One histidine sets this site apart: the residue on which the phosphocarrier protein HPr carries its phosphoryl group. The target here is HPr from Propionibacterium, and the binder is a helical minibinder of 90 residues.

Target sequence: MIGRSVTIGDPLGVHARAAALLARTAGRFKSSVWLSCHDGRASLTNQLRVMALGIGPGDEVLVLADGIDEDEALEAVAAQLGLRIDPSNG

Starting binder: MSLEEKFQRDKRIAEEIARRVAKKNPRAGSLMGDYAPLFDEGYEQGMSLEELGRLLRKYLNRLAANLDRYGIMPKEEFQRYIDEFFEKVK

The predicted pose of the binder on its target:
């Protein structure tokens, strides 16, 4: 199991679209991937619990990955969490 | 009507309202529409519609605040669509 802290780049935080994209990204890997924020933890396979963490823009989130491809999974999820998406520019 | 059919009815209502939002504001409508699949997830997890509804209202209110903050749609305008959804699924 390895972890990395990431500052959230999406100006809308981890909303439904962001949670769905993270689940899709983590699904490419054999490792389990979790987010930890605000004294809560949620697997990326459970979008409702991920959104319940209440992760907003600029929050620091710990990404945890555990499995045979955990390095690749962590890098992919962390990169996606750090992306900035400008909602005013489609 | 079966429990599954009730979840699908409410999902269709959410999709319909999101399409109406999209006619006025494509980005806001698309973002709202991303919450509709959570009816499928909630059903698969054995969640009651009452419990799912409480979570969705919380998540959609958070989205409303963020849409306003980013200048996508005024919070009060988006809130009217949220209220319409919950009135229709009564």
């Amino acid at each position: 199991m390895i972890g990395r802290s990431v500052t959230i780049g999406d100006p809308l935080g981890v909303h439904a679209r962001a949670a769905a994209l993270l689940a899709r990204t983590a699904g490419r890997f054999k490792s389990s991937v979790w987010l930890s924020c605000h004294d809560g933890r949620a697997s990326l396979t459970n979008q409702l619990r991920v959104m319940a963490l209440g992760i907003g823009p600029g929050d620091e989130v710990l990404v945890l990955a555990d499995g045979i491809d955990e390095d690749e999974a962590l890098e992919a999820v962390a990169a996606q969490l750090g992306l900035r998406i400008d909602p005013s520019n489609g | 009507m079966s429990l599954e059919e009730k979840f699908q009815r409410d999902k269709r209502i959410a999709e319909e309202i999101a399409r109406r939002v999209a006619k006025k504001n494509p980005r806001a409508g698309s973002l709202m529409g991303d919450y509709a699949p959570l009816f499928d997830e909630g059903y698969e997890q054995g969640m009651s519609l009452e419990e799912l509804g409480r979570l969705l209202r919380k998540y959609l209110n958070r989205l409303a605040a963020n849409l306003d903050r980013y200048g996508i749609m005024p919070k009060e305008e988006f809130q009217r669509y949220i209220d319409e959804f919950f009135e229709k699924v009564k």

All structures and binding effects described here are computed predictions, not measurements. Every edit is to the binder, and each mutant is made from the best design so far.

## Mutant 1: E41L

What happens when E41, on the binder's second helix, becomes leucine? E41L is predicted to boost binding and is carried forward. The starting design has no reliable placement on HPr, whereas the mutant settles with L41 against the target's Q47 and L48. A nonpolar side chain probably suits the neighborhood of L48 better than a carboxylate, which is costly to withdraw from water.

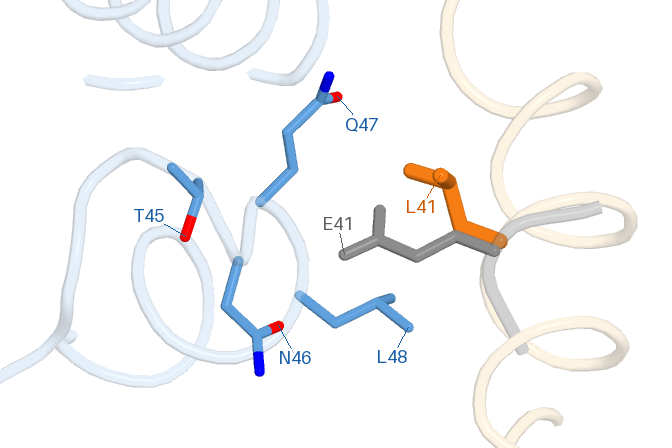
E41L beside target N46, Q47 and L48, with the old side chain in gray, the new one in orange and the target's residues in blue. In every panel, a dashed line is a polar contact in that particular model; a bond that most other predictions lack is treated as absent in the text.

## Mutant 2: D34E

How does D34E fare, keeping a negative charge on the second helix while lengthening the side chain? It scores far below the best design so far. D34 lies against the target's R17 and forms a salt bridge with it, but with glutamate the binder has no convincing position. The pairing seems to depend on reach and geometry as well as charge.

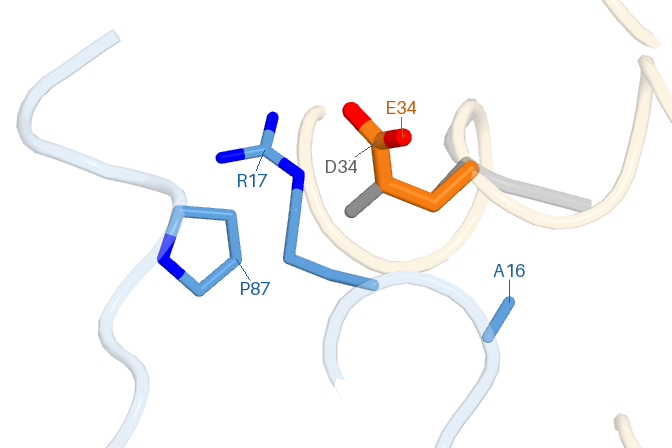
D34E overlaid on the earlier pose, near target A16, R17 and P87.

## Mutant 3: L31Y+Q45L+Y59F

What do L31Y+Q45L+Y59F do together? They are predicted to diminish binding sharply. Beforehand, the second helix rests L31 on target P87 and brushes target N46 and L48 with Q45, while the third helix sets Y59 against target M51. Afterward, no dependable complex emerges. Crowding at position 31 or the loss of a polar group at 45 or 59 could be responsible, but their effects cannot be separated.

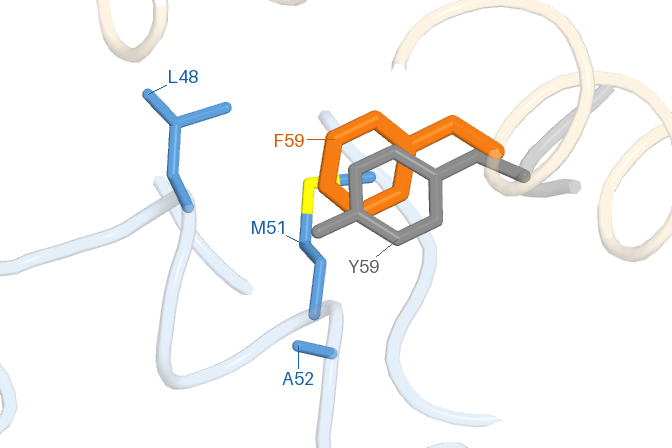
Y59F overlaid on the earlier pose, near target L48, M51 and A52.

## Mutant 4: L52T

What follows from L52T, which puts a smaller, more polar residue in the third helix? The mutant is a much poorer predicted binder. L52 only grazes the target's L48, so that contact hardly explains why the docking becomes uncertain. Leucine may support the binder's own fold, and threonine, which branches close to the backbone, is less comfortable in a helix.

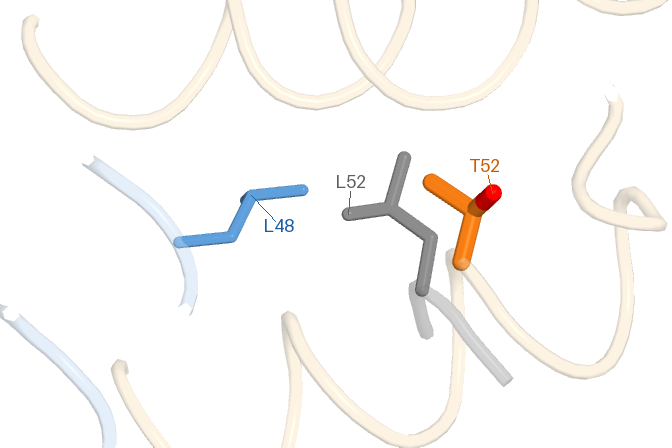
L52T beside target L48.

## Mutant 5: L38W

How does the second helix respond to the larger hydrophobic side chain of L38W? The edit is predicted to be very harmful. L38 nestles against the target's L48 and M51, and with tryptophan the binder finds no clear seat. The likely reason is shape: a broad, rigid indole ring needs more room than leucine does.

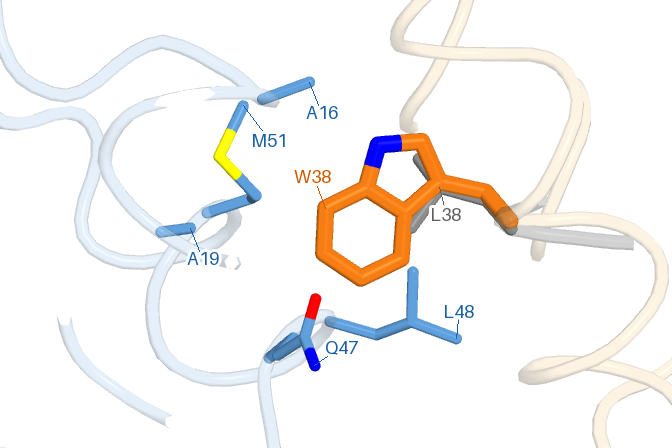
L38W among target A16, Q47, L48 and M51.

## Mutant 6: Y59R

What if Y59R trades an aromatic ring on the third helix for a flexible, charged chain? This mutant scores far below the best design so far. Tyrosine leans on the target's M51, while the arginine version cannot be placed with confidence. Methionine often pairs well with aromatic rings, and a positive charge is probably a poor substitute on this nonpolar surface.

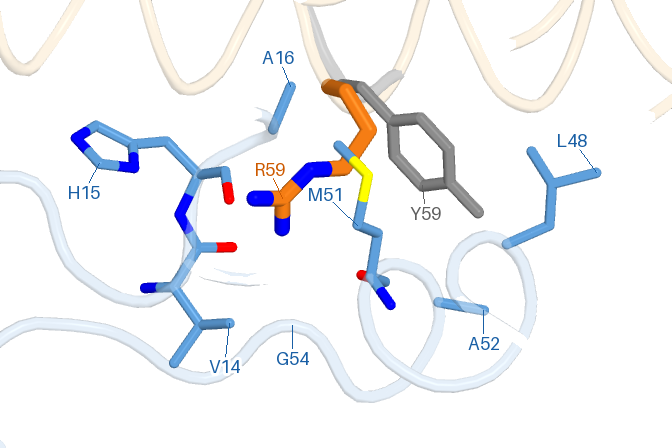
Y59R overlaid on the earlier pose, near target V14, H15 and M51.

## Mutant 7: D34P

What does proline do in place of aspartate, in D34P? It is predicted to diminish binding. The carboxylate that pairs with target R17 is gone, and the binding arrangement becomes doubtful. Proline also lacks the backbone NH that helices use for hydrogen bonding. Still, the penalty is smaller than for D34E, a difference the contacts do not explain.

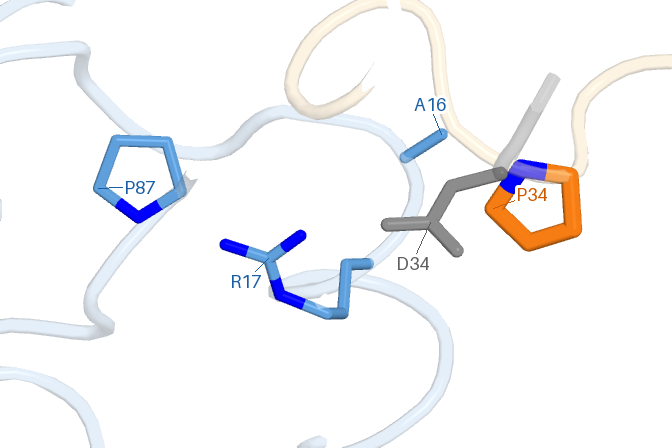
D34P near target A16, R17 and P87.

## Mutant 8: S30R

How does S30R, a long cationic side chain on the second helix, compare with serine? It gives a poorer predicted binder. S30 makes only glancing contact with the target's R17 and P87, and the mutant has no settled orientation. Arginine may be too bulky here, or it may be repelled by the like charge of R17.

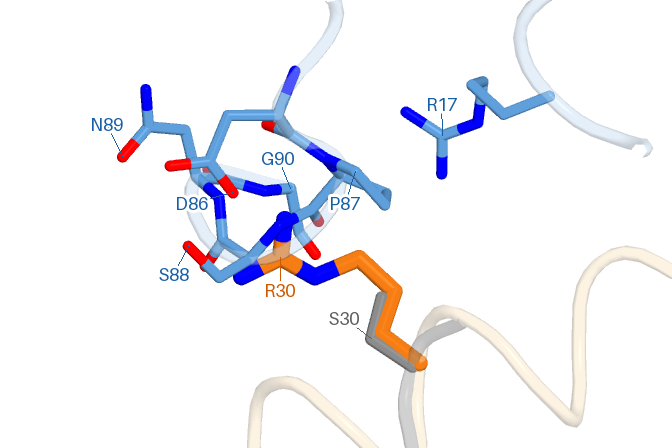
S30R overlaid on the earlier pose, near target R17, D86 and P87.

## Mutant 9: R62K

What comes of exchanging one positive residue for another on the third helix, with R62K? The edit is predicted to be harmful. R62 merely skims the target's G54, yet the lysine version lacks a trustworthy placement. So faint a contact offers little explanation, though keeping the charge is evidently not enough.

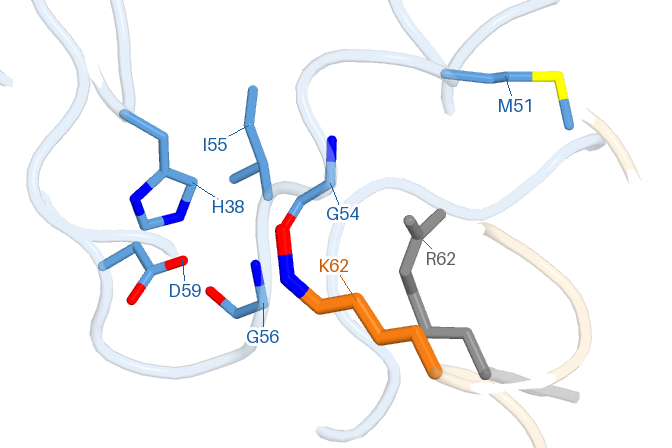
R62K near target G54, I55 and G56.

## Mutant 10: L38P

How does position 38 take to a compact ring, in L38P? The mutant scores below the best design so far. Without leucine against target L48 and M51, the complex is poorly defined. Proline probably covers less of that patch and may bend the helix. Together with L38W, this suggests that leucine's size and shape both count.

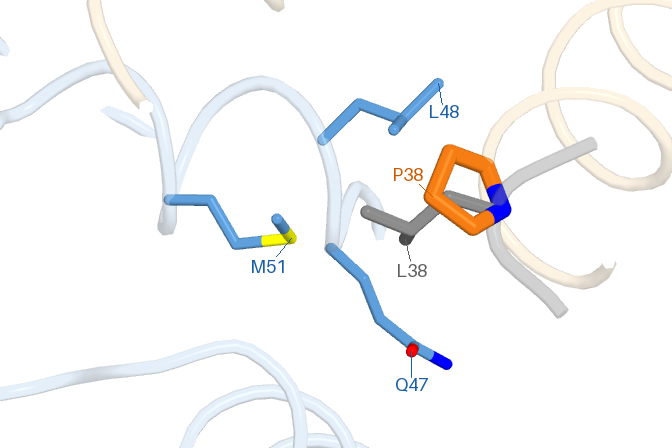
L38P beside target Q47, L48 and M51.

## Mutant 11: Y70M

What is the effect of Y70M, farther along the third helix? It is predicted to diminish binding, so the best design so far still carries only E41L. Y70 rests on P11 in a target loop, and with methionine the binder's position is uncertain. Aromatic faces stack well on proline rings, an interaction that a flexible chain may fail to reproduce.

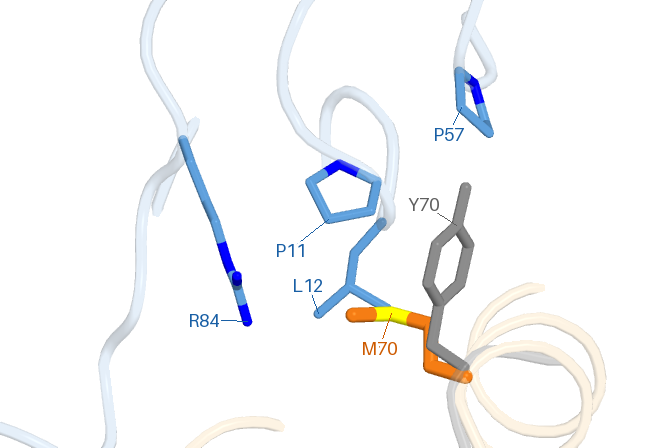
Y70M overlaid on the earlier pose, near target P11, L12 and R84.

## Mutant 12: K58F

What happens when K58F replaces a lysine on the third helix with phenylalanine? The mutant is a far better predicted binder, and the edit is kept. K58 has no consistent contact with HPr, whereas F58 lies on the target's G54. Glycine has no side chain, so it plausibly leaves a flat stretch of backbone for a ring to cover.

Contacts also appear on the binder's second helix. R27 hydrogen-bonds to the backbone of target P87 and touches target G90, and S30 hydrogen-bonds to target R17. The whole binder may be sitting more snugly.

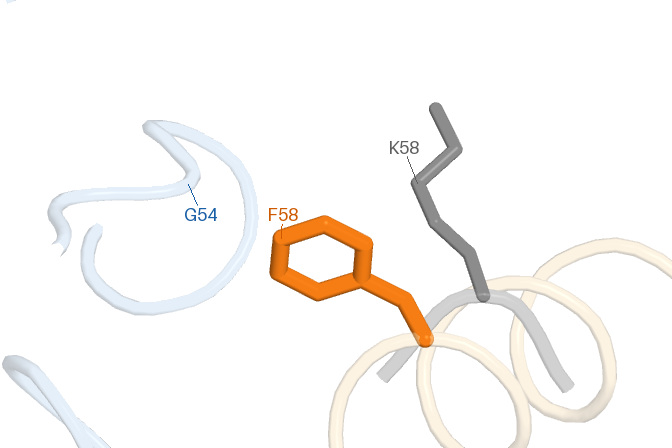
K58F beside target G54.

## Mutant 13: L63R

How does the third helix fare with L63R? The edit is predicted to be strongly harmful. L63 meets the target's L12, leucine against leucine, and the arginine mutant yields no credible docking. The edit probably removes a hydrophobic contact and also puts a charge where little can compensate for it.

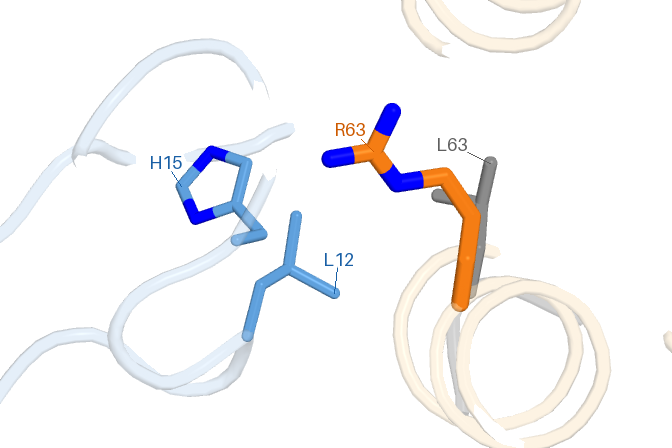
L63R overlaid on the earlier pose, near target L12 and H15.

## Mutant 14: R27Q

What changes with R27Q, a shorter, neutral side chain on the second helix? The edit is predicted to be harmless, but it brings no clear gain and is not kept. R27 runs along the target's tail from P87 to G90, hydrogen-bonding to the backbone of P87 and S88. Q27 retains only the packing and the hydrogen bond at P87. The other contacts apparently add little, perhaps because the end of a chain tends to be mobile.

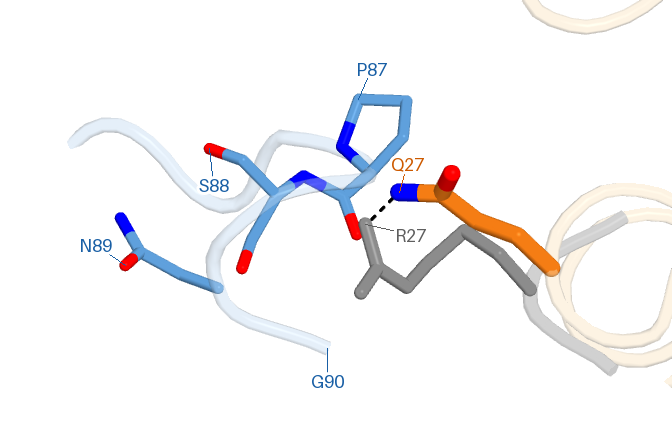
R27Q beside target P87, S88, N89 and G90.

## Mutant 15: N66Y

What does N66Y do, swapping a small amide on the third helix for an aromatic ring? It is predicted to be helpful and joins E41L and K58F. N66 touches the target's P11 and L12 and hydrogen-bonds to the P11 backbone. Y66 keeps both neighbors but gives up that bond, and the binder's R27 loses its contacts with target P87 and G90. Broader coverage of the nonpolar loop residues may outweigh these losses.

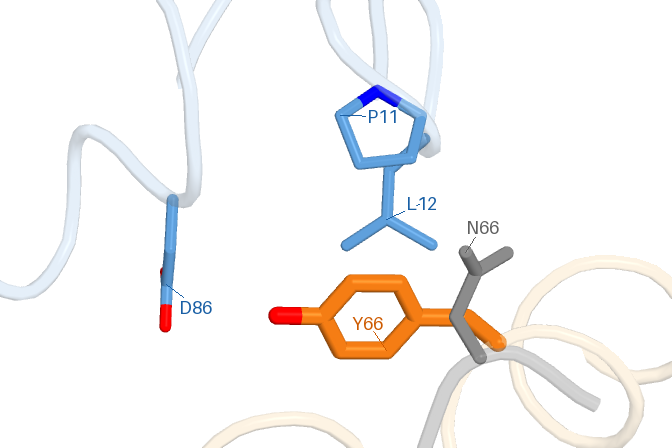
N66Y near target P11, L12 and D86.

## Mutant 16: G42A+Y59H+R62V

How do G42A+Y59H+R62V perform together? The mutant scores above the best design so far, and all three edits are kept. On the second helix, A42 just brushes target L48, as glycine does, though alanine generally favors a helix more.

Before the edits, Y59 touches target H15 and M51 and hydrogen-bonds to the backbone of V14 and M51. H59 keeps only the packing and the bond with M51. R62, which by now touches target L12 and hydrogen-bonds to the backbone of L12, G54 and I55, gives way to a valine that sits against target L12 and P57.

Elsewhere, the binder's E51 gains a salt bridge with target R49, F58 reaches target I55, and Y66 reaches target P87. Smaller side chains may let the third helix fit more closely, but no single edit can take the credit.

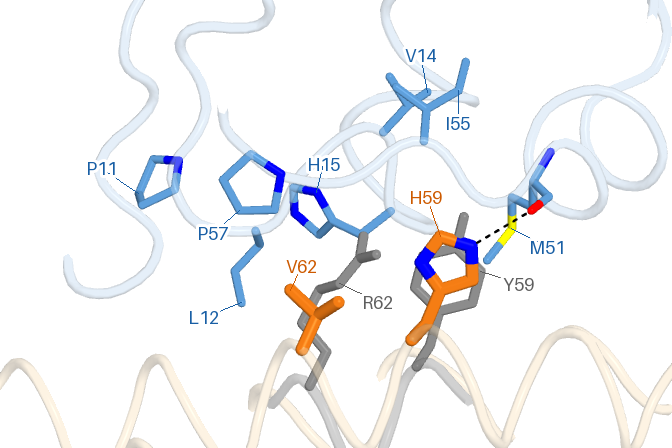
Y59H+R62V among target L12, H15, M51 and P57.

## What the predictions favor

The best design overall carries E41L+G42A+K58F+Y59H+R62V+N66Y. It is a far better predicted binder than the start, and its interface is modelled with confidence.

Final binder: MSLEEKFQRDKRIAEEIARRVAKKNPRAGSLMGDYAPLFDLAYEQGMSLEELGRLLRFHLNVLAAYLDRYGIMPKEEFQRYIDEFFEKVK

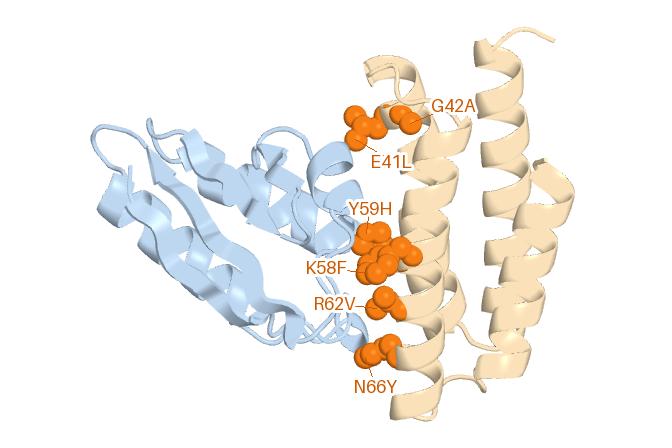
The whole final complex, with the target in pale blue, the binder in pale orange and the side chains that differ from the start as orange spheres.

The predictions favor two helices that present a largely nonpolar face to HPr. Around the target's L48 and M51, they favor leucine at binder positions 38 and 41, with Y35 and L55 also in contact. Position 59 appears to suit a ring that can hydrogen-bond to the target backbone, either tyrosine or, alongside its companion edits, histidine.

Over the target's loops, they favor phenylalanine at binder position 58 to cover G54, leucine at 63 against L12, and tyrosine at 66 against P11 and L12. Tyrosine is also preferred at 70, where it ends up hydrogen-bonded to target R84. Valine fits at 62, though it is tested only in combination. Among the polar contacts, the best supported is the salt bridge from the short aspartate at binder position 34 to target R17, while extra contacts with the target's tail seem dispensable.

The predictions disfavor arginine at binder positions 30, 59 and 63, lysine at 62, proline at 34 and 38, and threonine at 52. They also warn against enlarging a side chain that already fits, as with glutamate at 34 or tryptophan at 38, even when its charge or hydrophobic character is preserved.